User: The target is an Arm DNA-binding domain-containing protein from Pseudomonadota: MRLTDIAVKNAKPSEKPTKISDGKGLYLLVHPNGSKYWQAAYRFDGKQKVYSIGTYPAVSLAEARTSLLEMKSLLASGIDPLQQKRL

The starting minibinder is: QDEDEKLRIDRWFDDDGKGVIVQLERQRGNRIEVLGESYDPDGDIKEALRNILEALKNDLDNFSPATREQALKAIRVIEEILAQ

In silico complex, binder last:
């Protein structure tokens, strides 16, 4: 089930960190203190890794989805997005 | 209504591929609650699991009754994995 802008805005913190999936590896991480972060899980060379996109609301749902597509373009080119971040 | 609730171990590697982050997760639909997390710089998944196990045991009395029941199930599963 994909997120909506309303679901992202209204996501409430709980006692433990919570991930709310948007699909295709993208999720919103809601910290118990109320902070909200966009992350994307992916695989590179047989290992699962997590790419940090940015914080909500500075990064909107639409912008997070665009960043996910950019990350996947690097993967399709054989580039680890985390290594590109270091360059 | 009724949710399919799952306890699972998720893991991912840091950017150099050596260290590992391990999470104990409770999944309900598209929501995943992180019940415990540990990092091991040498990629030792069992050592990371031991740290999660210890933290769960230390926090048992702080959980709500429903969360405590899930934590006890998770402790049993982790102990079985570590005994192999």
């Amino acid at each position: 089930m994909r997120l909506t802008d309303i679901a992202v805005k209204n996501a409430k913190p709980s006692e433990k960190p919570t991930k709310i999936s948007d699909g295709k590896g993208l999720y919103l991480l809601v910290h118990p203190n109320g902070s909200k972060y966009w992350q994307a899980a992916y695989r590179f060379d047989g290992k699962q890794k997590v790419y940090s996109i940015g914080t909500y609301p500075a990064v909107s749902l639409a912008e997070a989805r665009t960043s996910l597509l950019e990350m996947k373009s690097l993967l399709a080119s054989g580039i680890d997005p985390l290594q590109q971040k270091r360059l | 209504q009724d949710e399919d609730e799952k306890l699972r171990i998720d893991r991912w590697f840091d950017d150099d591929g050596k260290g590992v982050i391990v999470q104990l997760e409770r999944q309900r639909g598209n929501r995943i609650e992180v019940l415990g997390e540990s990092y091991d710089p040498d990629g030792d998944i069992k050592e990371a699991l031991r740290n999660i196990l210890e933290a769960l045991k230390n926090d048992l009395d702080n959980f709500s009754p429903a969360t405590r029941e899930q934590a006890l199930k998770a402790i049993r599963v982790i102990e079985e994995i570590l005994a192999q």

Where do they meet?

Reply: Binder strand 3 runs along target P17 to S21, and strand 1 pairs with the target strand spanning K47 to V50. A binder loop reaches the target helix bearing L82 and R86. All structures and binding effects here, however plausible, are computed rather than measured.

User: Is the binder replacement V34W a gain or a loss?

Reply: A large predicted loss. V34, in strand 3, rests against target P17 and shares a backbone hydrogen bond with it. With tryptophan, the complex cannot be placed reliably, perhaps because the ring is too bulky for such close pairing.

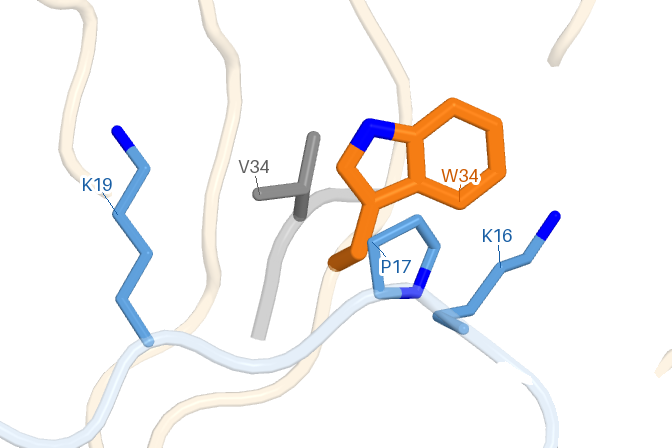
V34W overlaid on the earlier pose near target K16, P17 and K19, with the old side chain gray, the new orange and target residues blue. Here and below, any dashes link polar atoms that lie close in one sampled model; the text counts only contacts that most of the models share.

User: Tell me if F13Y compromises binding.

Reply: No, predicted binding is intact. In strand 1, either ring lies against target K47 while the backbone bonds to Q48. Binder S64 and T67 pick up contacts with target E15, without a net benefit, so F13 stays.

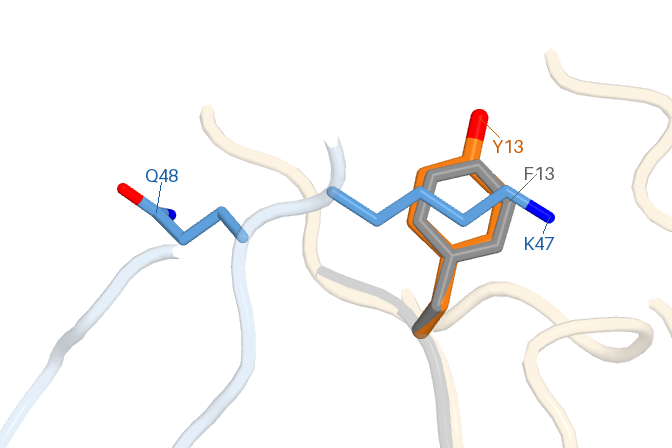
F13Y beside target K47 and Q48.

User: Is Q23Y expected to keep, gain or lose binding?

Reply: It is likely to lose a great deal. Q23, in strand 2, hydrogen-bonds to target K19, which tyrosine only grazes. A new contact between binder R31 and target T18 apparently cannot make up for that.

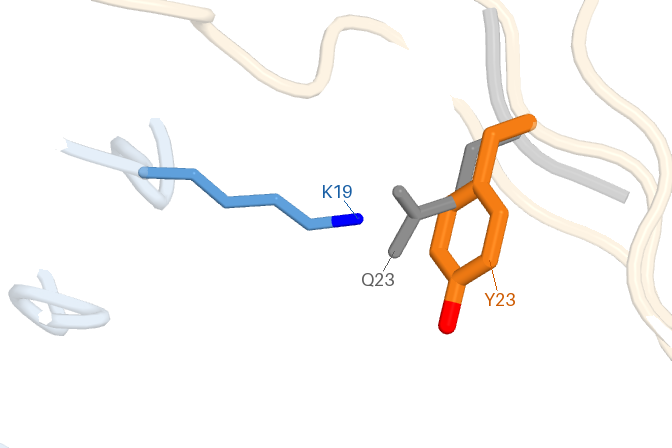
Q23Y with target K19.

User: Predict the consequence of F13M for target engagement.

Reply: Probably much weaker engagement. Methionine keeps the contacts with target K47 and Q48, but binder R11 and D15 lose backbone hydrogen bonds to target Q48 and K49, and D15 leaves L82. Despite new packing elsewhere, a flexible chain may brace this region less well than a ring.

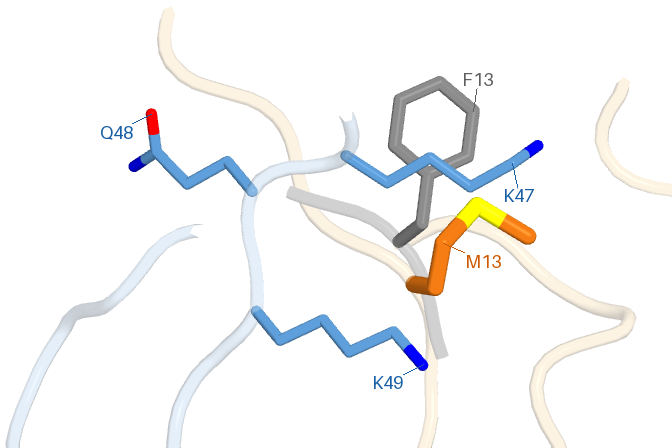
F13M near target K47, Q48 and K49.

User: If E33V were made, would binding suffer?

Reply: No, predicted binding improves, and this becomes the working design. Both residues lie against target K16 from strand 3. With valine, binder L35 gains a backbone hydrogen bond to K16, F63 settles against that lysine, and S64 gains a backbone bond to target E15. Valine's preference for strands may steady this edge.

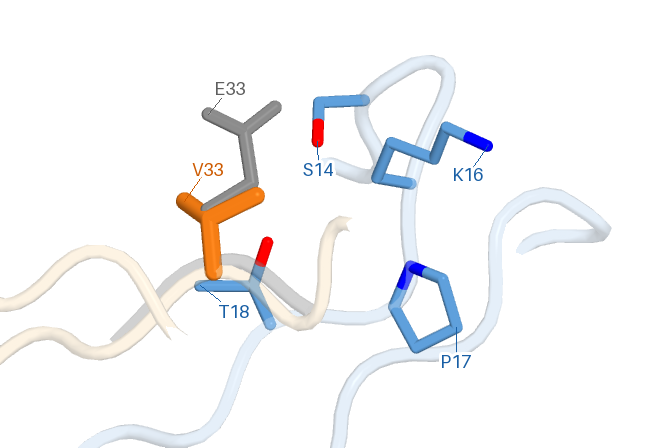
E33V among target S14, K16, P17 and T18.

User: Claim: with V33 in place, F13M makes a better binder. Agree or disagree?

Reply: Disagree; it is predicted to bind worse. Methionine's own contacts hold and binder D10 bonds to target Q48, but the same R11 and D15 backbone bonds disappear, and binder W12 slips off target A41. This again suggests that the ring supports its neighbors.

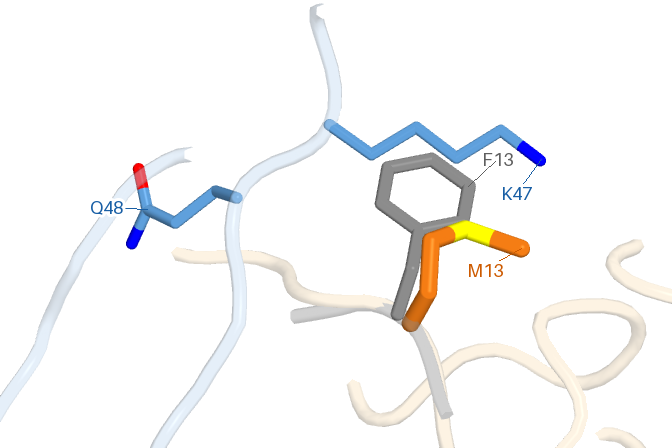
F13M next to target K47 and Q48.

User: Is R11L+N30F+S64H a gain or a loss?

Reply: Seemingly a heavy loss. In the working design, R11 in strand 1 makes a backbone hydrogen bond to target Q48, while loop residues N30 and S64 bond to target S21 and E15. The variant yields no dependable bound structure, and the blame cannot be assigned to any one replacement.

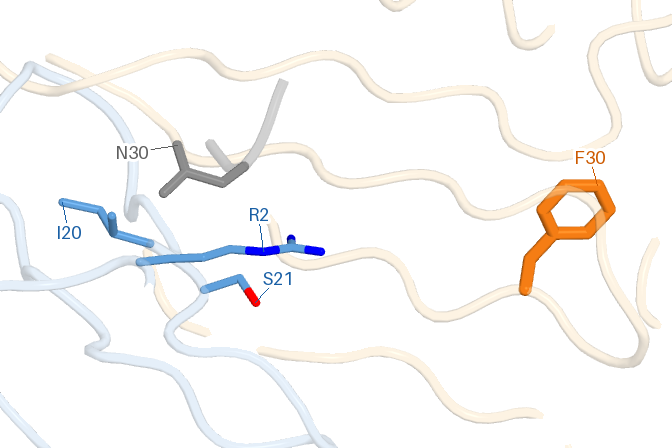
N30F superimposed on the earlier pose, with target R2, I20 and S21.

User: Does S64K compromise binding?

Reply: No, computed binding is about the same. Lysine keeps the backbone hydrogen bond to target E15 and trades serine's side-chain bond for packing. Despite the opposite charges, no salt bridge appears. S64 stays.

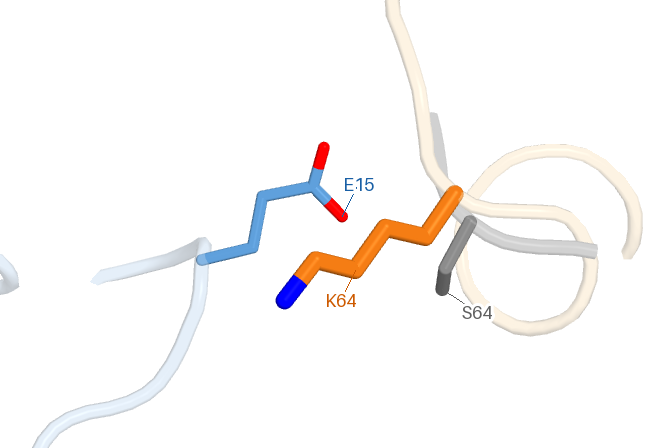
S64K beside target E15.

User: Should Q23K keep, gain or lose binding?

Reply: A steep loss is expected. The hydrogen bond to target K19 goes, and lysine finds no lasting partner. Binder R11 and D15 also lose backbone bonds to target Q48 and Q83. Charge repulsion may contribute, but uncharged tyrosine fares badly too, so the likelier common cause is losing glutamine's bond.

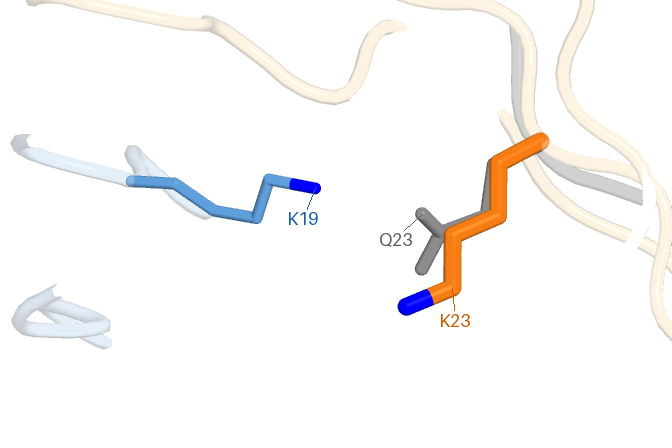
Q23K with target K19.

User: What does T67I do to target engagement?

Reply: It probably strengthens it, and this is the new working design. T67, in helix 2, touches and hydrogen-bonds to target E15. Isoleucine gives up the bond but lies against both E15 and K16. Charged side chains have nonpolar stems, and covering these seems worth more here.

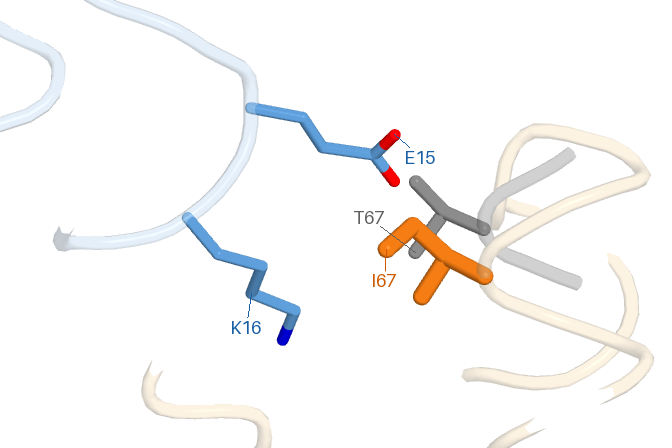
T67I near target E15 and K16.

User: Would binding suffer with D14G+G17D+N58R?

Reply: No, it is predicted to improve, so all three carry forward. In the loop after strand 1, D17 keeps glycine's backbone bond to target K47, packs against that lysine and adds a salt bridge to K49, although binder D15 loses its backbone bond to K49. Position 14 only brushes target K49 and L82 either way, and 58, in helix 1, has no stable target contact. The salt bridge is an appealing explanation, but no design isolates it.

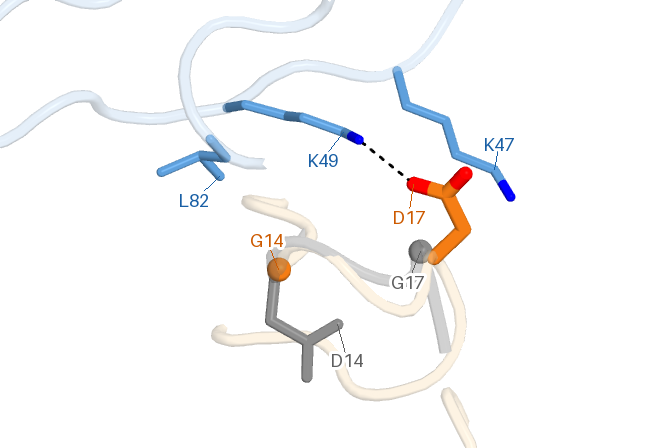
G17D and D14G with target K47, K49 and L82.

User: Claim: W12R+I32V+F63Y beats the working design. Agree?

Reply: Disagree; modelled binding is worse. W12, in strand 1, covers target A41, Q48, K49 and V50. Arginine retains only Q48 and V50 and brings positive charge near target K19. V32 preserves strand 3's contacts with K19, but loop residue Y63 leaves target K16. Binder R11 and D15 lose contacts too. Either aromatic replacement could be responsible.

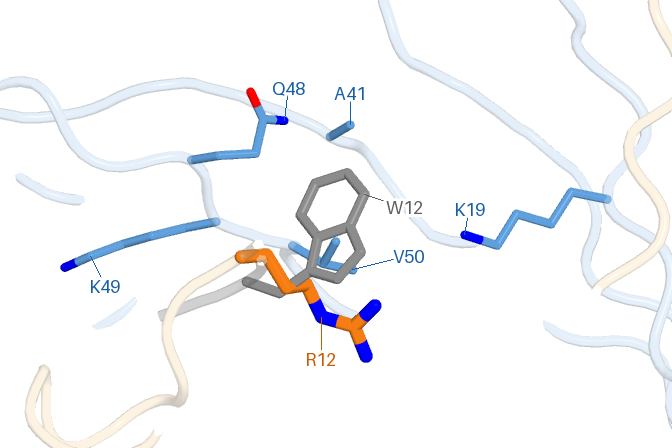
W12R among target K19, A41, Q48, K49 and V50.

User: Is N30V a gain or a loss?

Reply: Seemingly a severe loss. N30, just before strand 3, bonds to the backbone of target S21 through both its backbone and its side chain. With valine, no convincing complex emerges. Like the earlier phenylalanine, it lacks the amide, and it may also suit this turn poorly.

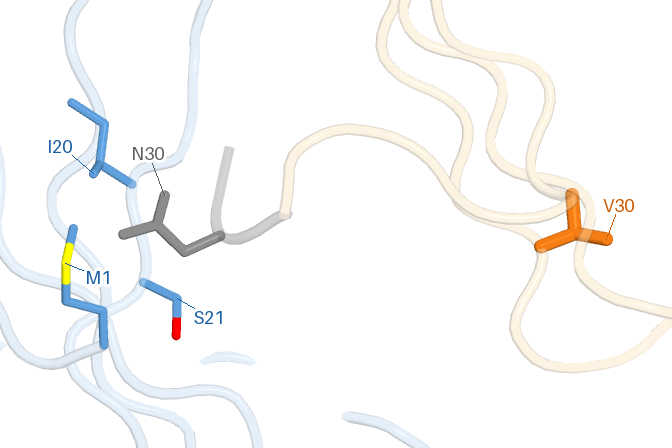
N30V laid onto the earlier pose near target M1, I20 and S21.

User: Tell me whether V34Y compromises binding.

Reply: Yes, severely, in the prediction. As with tryptophan, the binding arrangement becomes uncertain, where valine sits against target P17 and pairs with its backbone. Both results suggest too little room for a large ring.

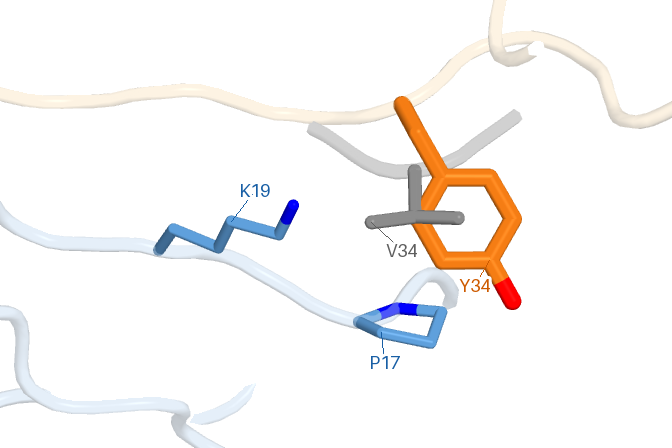
V34Y beside target P17 and K19.

User: On the current working design, does S64K keep, gain or lose binding?

Reply: It is likely to lose binding. Lysine again swaps serine's side-chain hydrogen bond to target E15 for packing, so its contacts do not explain the different result. Possibly that bond matters more now that I67 cannot supply one.

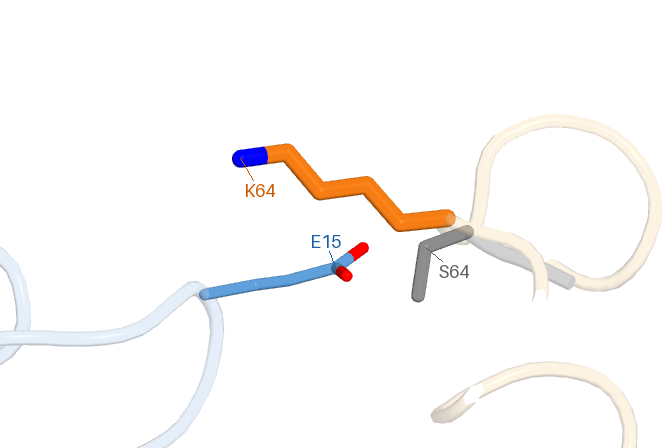
S64K with target E15.

User: Predict the effect of D15W+D17K+F63H on engagement.

Reply: Probably weaker engagement. W15 lies against target Q83 and R86 but lacks aspartate's salt bridge to R86 and backbone bond to Q83. K17 abandons target K47 and K49 for a salt bridge with D45. H63 trades packing on target K16 for a hydrogen bond to E15. Removing acids from this basic patch plausibly hurts, though the effects cannot be separated.

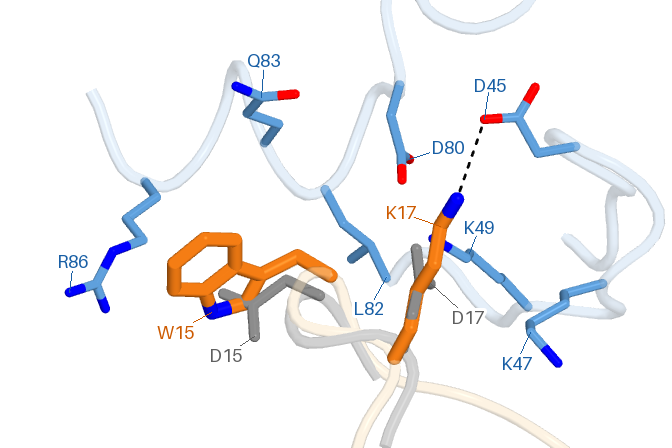
D15W and D17K among target D45, K47, K49, D80, L82, Q83 and R86.

User: If G14S+D15A+V33L were made, would binding suffer?

Reply: Yes, it is expected to. S14 hardly reaches target K49. A15 keeps the backbone bond to target Q83 and touches L82 and R86, but cannot form the salt bridge. L33 still meets target K16, yet binder F63 loses that lysine, and D17 and S64 lose backbone bonds to target K47 and E15. The missing charge or the larger leucine could each contribute.

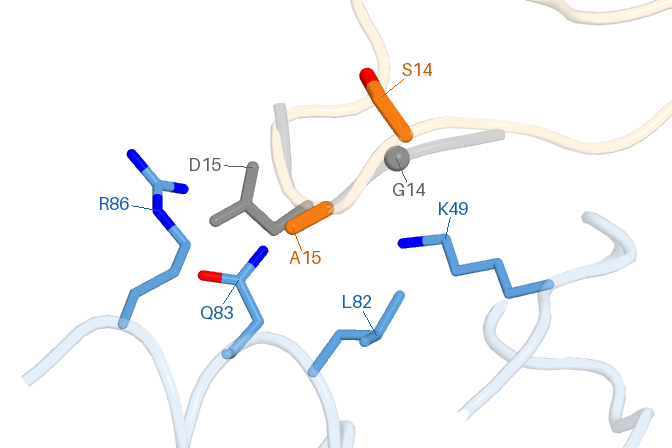
D15A and G14S near target K49, L82, Q83 and R86.

User: Which design is best overall?

Reply: The one carrying D14G+G17D+E33V+N58R+T67I, which has a confidently modelled interface and is predicted to bind far better than the start.

Its sequence is: QDEDEKLRIDRWFGDDDKGVIVQLERQRGNRIVVLGESYDPDGDIKEALRNILEALKRDLDNFSPAIREQALKAIRVIEEILAQ

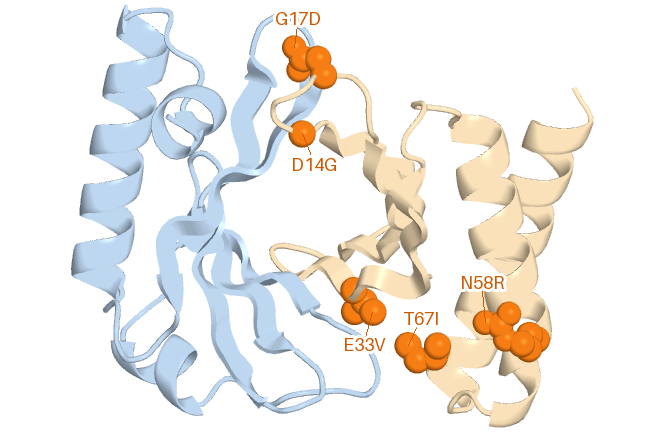
The final complex, with the target pale blue, the binder pale orange and side chains that differ from the start as orange spheres.

User: What does this target want from a binder?

Reply: The predictions favor backbone pairing with both target stretches, K16 to S21 and K47 to Q48. Along the first, they favor asparagine at binder 30, compact valines at 33 and 34, and glutamine at 23 to hydrogen-bond with target K19, which binder E25 also engages. Around target E15 and K16, they favor isoleucine at binder 67 and serine at 64, with F63 adding packing.

Along the second stretch, they favor phenylalanine or tyrosine at binder 13. Tryptophan at 12 and aspartates at 15 and 17, facing target R86 and K49, also look useful, though that evidence comes only from combined replacements.

The predictions argue against large rings at binder 34, methionine at 13, valine at 30, and tyrosine or lysine at 23. More tentatively, they discourage positive charge at 12 or 17, close to the target's lysines.